# Shaping a minibinder for a TIGR02453 family protein

The target is a TIGR02453 family protein from Flavobacteriales.

Target sequence: MIDSKVFKFLNDIKSNNNREWFNTNKQRYKWSLEQIKNSIVELVELMNSHDKIENYKIFRIYRDVRFSKNKTPYKNNFGISLVREKPKLRGGYYLHIEPSNSFSAVGFWQPEKDDLFRIRKEIELDGKEFSDVISSKLITKKWGNLIGDSLKSSPRGFSKDHGYITLLRRKSFLFKKNYTDQEVVSKDFIDKLNHDFLVTRIFLDYMSNLLTTDLNGISLIK

Starting minibinder: MSFFDFDKDEINFLAMMLDAMGVGSGSSDDDDDDEEDIERIAKALAEYMGAEYYEDALEWLKKR

Structure prediction before any mutation:
Amino acid sequence: MIDSKVFKFLNDIKSNNNREWFNTNKQRYKWSLEQIKNSIVELVELMNSHDKIENYKIFRIYRDVRFSKNKTPYKNNFGISLVREKPKLRGGYYLHIEPSNSFSAVGFWQPEKDDLFRIRKEIELDGKEFSDVISSKLITKKWGNLIGDSLKSSPRGFSKDHGYITLLRRKSFLFKKNYTDQEVVSKDFIDKLNHDFLVTRIFLDYMSNLLTTDLNGISLIK
Amino acid sequence: MSFFDFDKDEINFLAMMLDAMGVGSGSSDDDDDDEEDIERIAKALAEYMGAEYYEDALEWLKKR
């Protein structure tokens, strides 16, 4: 459960986004951060029954506005990443807590060139298996379809006429799920998150194996 | 703590979230990022992580 006073604080930041107000209300920030930490510790404990989460990070509330047109010095959100045990477990989990805009995300945003090539070779050789994993009813019922950016045409070295050309054009491989404010403050929210992340394990495990082996299935990890 | 001490999958999620909030990255003609997109994402990462990470984020994005 994320305490509703965390949302009250984030709304008040949005309405009073200046250093004077924040300094006066700094104890509310410290309290809110502690509530987030307690909830994330609970989530990690639940998730470690089925995954290996080696660390988490709660991103800072402060913004660096030097390059931004928006000069507000603070975020009105808490961003959280859960880090899977490296080097064997790839991909990760992101949770975003923001009034009217809370969501979680799982997967791989714009993998590096070598990783993207390895993914595309797998799709070229066995696109059906890749498609079956991302289209499993467990995932699609809770998360919907895979999202992310794509090329307009075939990647270099891959046929435009390939049966899985739509997958081959992908540059990112993500699932995203939105949550209402009511869901976030509910007593069962942390249990809901754990279950939502659990159903993505078939995808994350498939990708982890793919990204840690060569095309012959031999481990790249030494 | 250096930018390169962050997990690359974690940084990718943050970059995706920042890109979606401020940039409509739909489709492109090839896999190479252009210089303006790289700089925009590095600035967004520095905004959320701290200005001390800007040059490292820029270098990381260029090497991808």

All structures and binding changes described here are computed predictions, with no measurement to confirm them.

## The first helix, the acidic loop and the tail

What does F13W/L14M/E52Q/R64E do to the starting binder? It is predicted to diminish binding, so the start remains the working design. Binder F13 originally nestles among target G92, Y93, Y94, V106 and G107, while binder R64 lies against target E112. Tryptophan may crowd the first site and glutamate may be repelled at the second, but the variant has no reliable pose to show this.

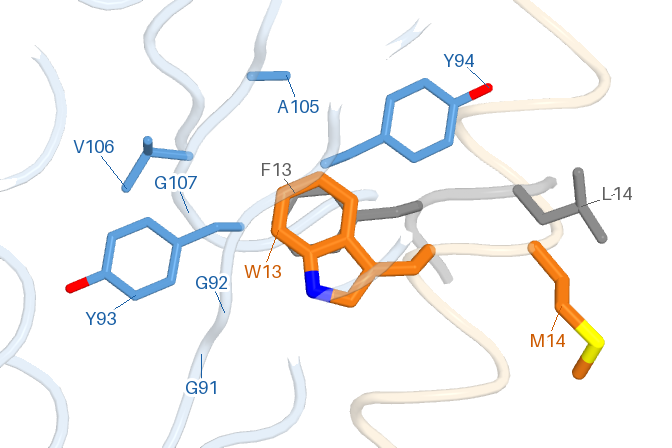
F13W and L14M with target G92, Y93, Y94 and V106, showing old side chains in gray, new ones in orange and target residues in blue. Here and below, any dashes link polar atoms that lie close in one sampled model; the description keeps to bonds found in a majority of the models.

How does A15W/S28L/D31V/W60N fare? This variant is expected to be a weaker binder and is set aside. Valine cannot keep the salt bridge from binder D31 to target R120, and tryptophan may not fit where binder A15 meets target W109. Both explanations are inferences, since the variant's placement is uncertain.

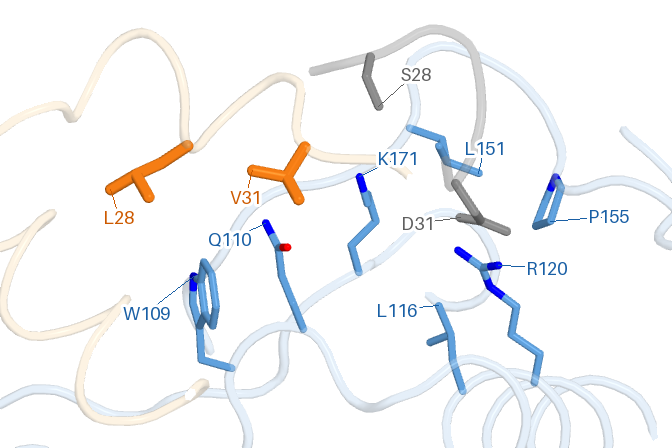
S28L and D31V with target R120, L151 and K171, with the variant laid onto the earlier design's pose.

What about D29M/Y48W? Predicted binding is about the same, and the working design stays. Binder W48 keeps touching target K75 and reaches F59, but loses a backbone hydrogen bond to K75, while binder M29 only grazes the target. Elsewhere, the acidic loop gives up salt bridges to target R120 and K171, perhaps offsetting new contacts with target R66 and W109.

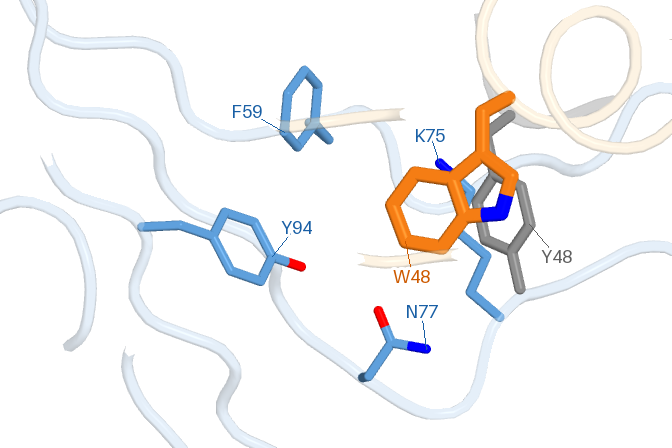
Y48W with target F59, K75, N77 and Y94.

Which way does E10A/L14E/R64K move the design? It is predicted to diminish binding and is dropped. No dependable pose emerges, but the old contacts suggest costs. Alanine cannot reproduce the hydrogen bond from binder E10 to target S81, and L14E puts a charge where leucine rests on the ring of target F59. R64K preserves charge but changes shape.

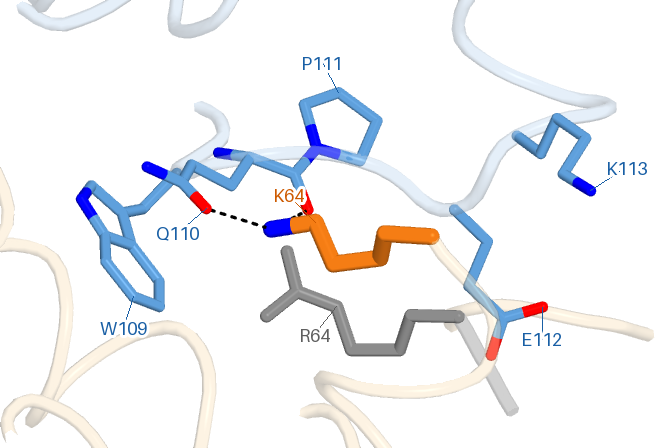
R64K with target Q110, P111, E112 and K113.

What follows from K8Q/L14F/S27H/R64Q? A weaker binder is expected, and nothing is kept. In the working design, binder K8 forms salt bridges with target E112 and D115, and binder R64 also touches E112. Removing positive charge near these acids may be costly, although this complex cannot be modelled with confidence.

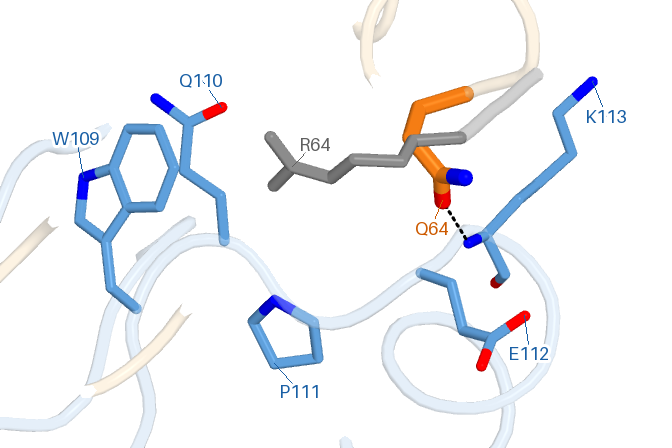
R64Q with the target loop from W109 to K113.

## Around target W109

How does the aromatic pair I41W/R64F compare? It is predicted to diminish binding, leaving the working design as it is. Binder I41 leans on target W109, and binder R64 hydrogen-bonds to the backbone of target Q110. The rings may be awkward to accommodate along this loop, but without a trustworthy pose the cause stays open.

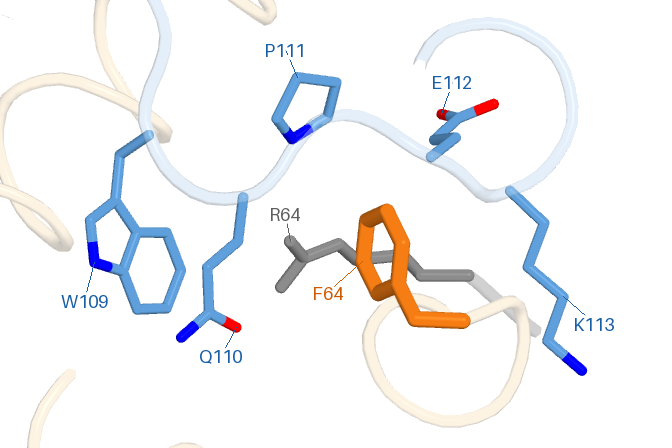
R64F with target W109 to K113, with the variant superimposed on the earlier design's pose.

And L14I/V23I/D37S/I41K? Binding is expected to be essentially unchanged, so the variant is not adopted. Binder I14 still meets target F59, and binder K41 lies along target W109 while adding a hydrogen bond to Q110. Binder positions 23 and 37 make no lasting contact. A lost salt bridge to target K171 and lost packing against R63 may cancel any gain.

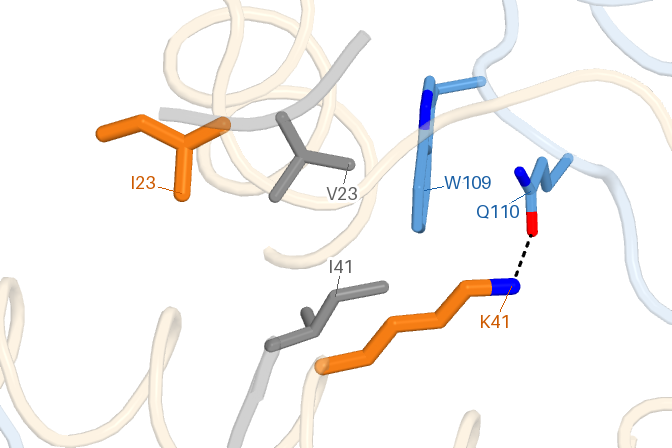
I41K and V23I with target W109 and Q110.

## The target's strands beneath the first helix

What happens with E10W/F13N? It is predicted to boost binding greatly and becomes the working design. Binder N13 gives up much of the phenylalanine's packing, but stays against target G92 and hydrogen-bonds to S81 and the L82 backbone. Binder W10 retains contact with target K57 and F59 while losing the glutamate's bond to S81.

Target S81 thus changes partners. A small amide may suit this site because it can satisfy polar groups that a phenyl ring cannot, though neither substitution is tested alone.

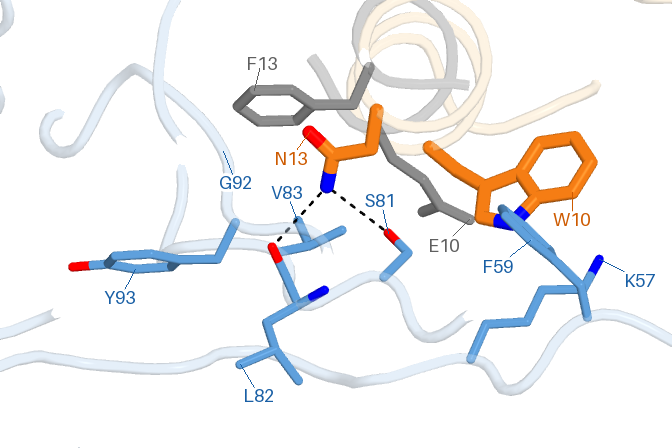
F13N and E10W with target K57, F59, S81, L82 and G92.

Where does N12Q/A15L/A20I lead? The result is expected to be a stronger binder, and all three substitutions carry forward. Binder I20 rests against target F103 and K176, replacing a backbone hydrogen bond to K176 with packing. Binder L15 keeps the contact with target W109, while binder Q12 only brushes that loop. Larger aliphatic side chains plausibly cover the target's aromatic surfaces better than alanine does.

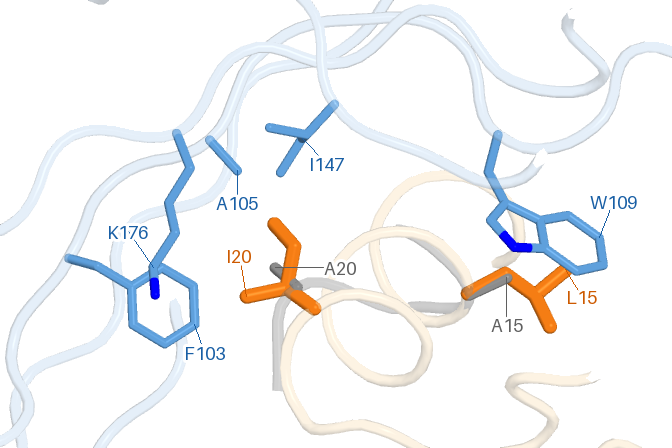
A20I and A15L with target F103, W109 and K176.

What is the effect of M17V/S28I/Y48W/R64Q? It is predicted to diminish binding sharply and is discarded, with no reliable pose to inspect. Binder M17 normally reaches target Y94, whereas valine is shorter and less comfortable in a helix. The tail also loses its arginine beside target E112. Y48W appears in an earlier neutral variant, which makes it a less obvious suspect.

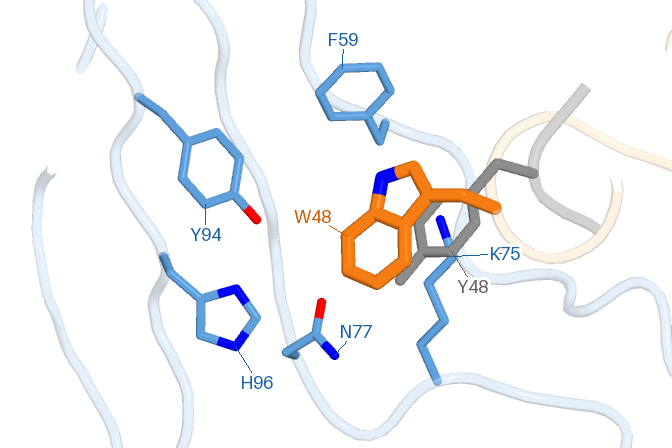
Y48W with target F59, K75, Y94 and H96.

How does the design respond to D7R/Y48K/K63S/R64K? A much weaker binder is expected, so the working design stands. D7R turns the salt-bridge partner of target K86 into a like charge, and Y48K introduces another positive charge beside target K75. Repulsion is a reasonable guess, though the new arrangement is unresolved.

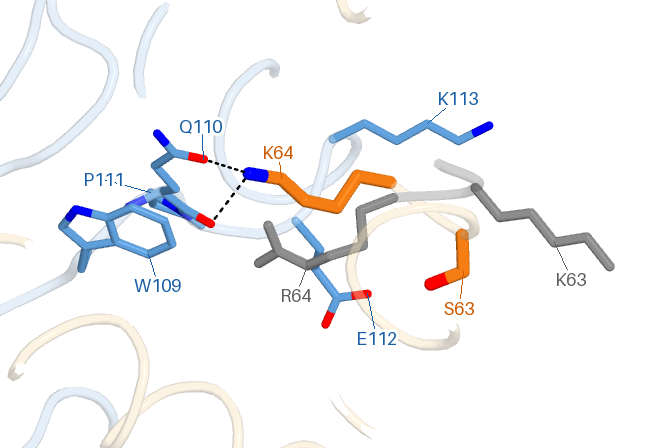
R64K and K63S with target Q110, E112 and K113.

What comes of Q12M/M16W/M17N? These substitutions are predicted to diminish binding severely and are left behind. Binder M16 fits among target A105, V106, G107 and L174, where a rigid indole may be too bulky. M17N also shortens the side chain touching target Y94 and makes it polar. The modelled complex is too uncertain to separate these possibilities.

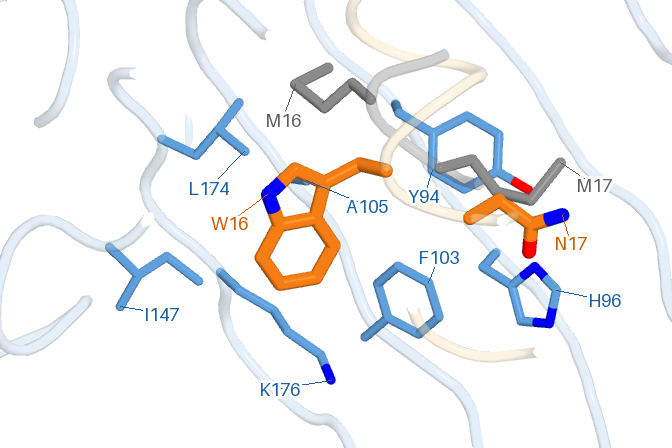
M16W and M17N with target Y94, F103, A105 and L174.

## Target S81, K75 and the flanking loops

What does W10N/D19S/I41Y/Y48E bring? It is predicted to boost binding and becomes the working design. Binder N10 leaves target F59 but stays against K57 and gains a hydrogen bond to S81. Binder Y41 adds a hydrogen bond to its contact with target W109, and binder E48 forms a salt bridge with target K75 and a backbone hydrogen bond with R60.

Meanwhile, D19S removes a negative charge near target D149. Every substitution has a plausible polar benefit, so none can take sole credit.

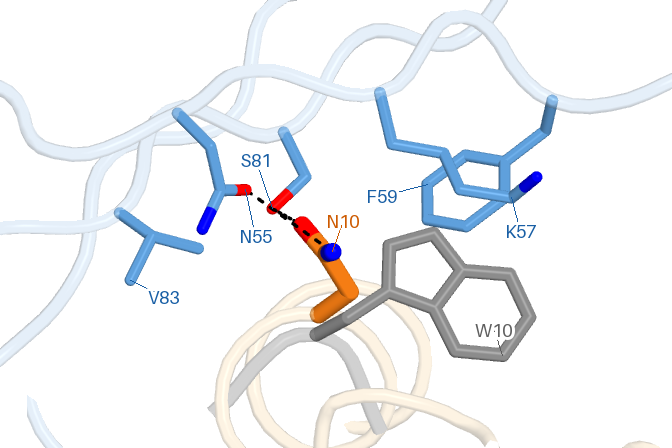
W10N with target K57, F59, S81 and V83.

How about G26S/M49L? Predicted binding holds roughly steady, and neither substitution is retained. Binder G26 only skims target D149 and S150, and serine there has no consistent partner. Binder position 49 remains at the fringe of target R60, which fits the lack of effect.

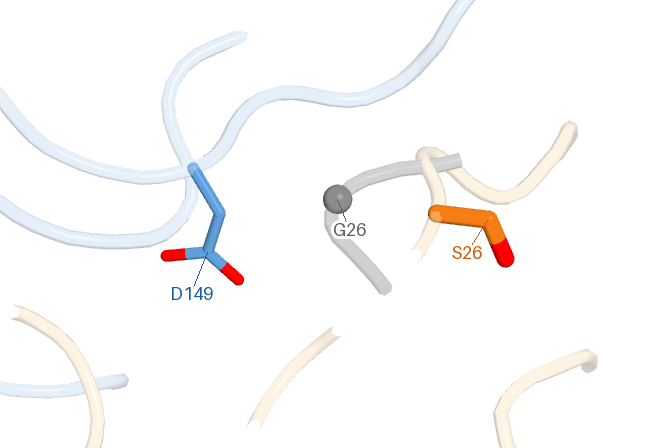
G26S with target D149.

What does N10H/L14V/S19P/A51V do? It is expected to give a far weaker binder and is not kept. The local contacts do not explain the drop: binder H10, V14 and V51 preserve their predecessors' partners, and binder P19 meets target W109. Proline may instead distort the first helix, since it lacks a backbone amide hydrogen. That would fit the contacts lost elsewhere, with target N55, F103 and K152.

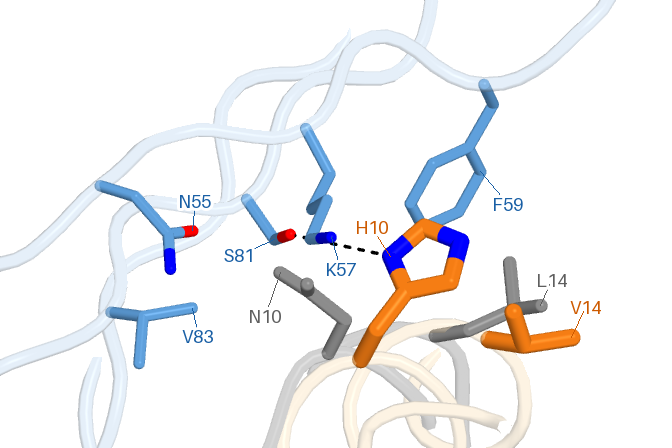
N10H and L14V with target N55, K57, F59 and S81.

## The whole interface

The best design carries E10N/N12Q/F13N/A15L/D19S/A20I/I41Y/Y48E. It has a confidently modelled interface and is expected to be a much stronger binder than the start.

Its sequence: MSFFDFDKDNIQNLLMMLSIMGVGSGSSDDDDDDEEDIERYAKALAEEMGAEYYEDALEWLKKR

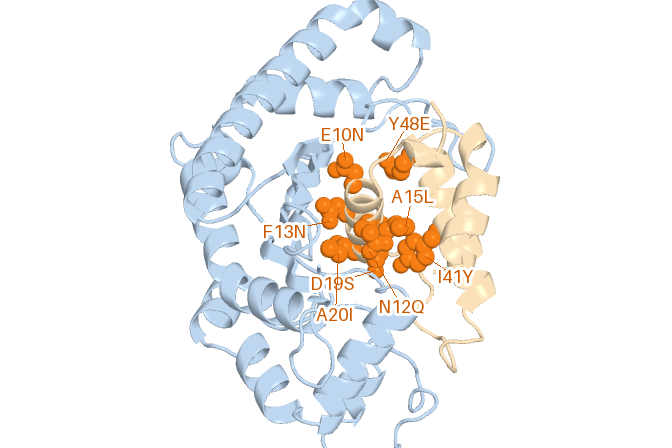
The final complex, with the target pale blue, the binder pale orange and side chains that differ from the start as orange spheres.

The predictions favor a first helix that combines small polar side chains with aliphatic ones. Asparagines at binder positions 10 and 13 hydrogen-bond to target S81, and the latter also reaches the neighboring strand backbones. Binder L14, L15, M16, M17 and I20 cover target F59, W109, L174, Y94 and F103, respectively, while tyrosine at binder position 41 offers target W109 both packing and a hydrogen bond.

Around this core, they favor acids facing the target's basic residues: binder D7 and D9 at target K86, D31 at R120, E47 at R63 and E48 at K75. A neutral residue suits binder position 19, near target D149. Binder R64 appears worth keeping, since every variant replacing it is predicted to bind more weakly, though always with other substitutions present.

With the same caution, the predictions argue against positive charges facing target K75 or K86, tryptophan at binder positions 13, 15 or 16, shorter side chains at 17, and proline within the first helix.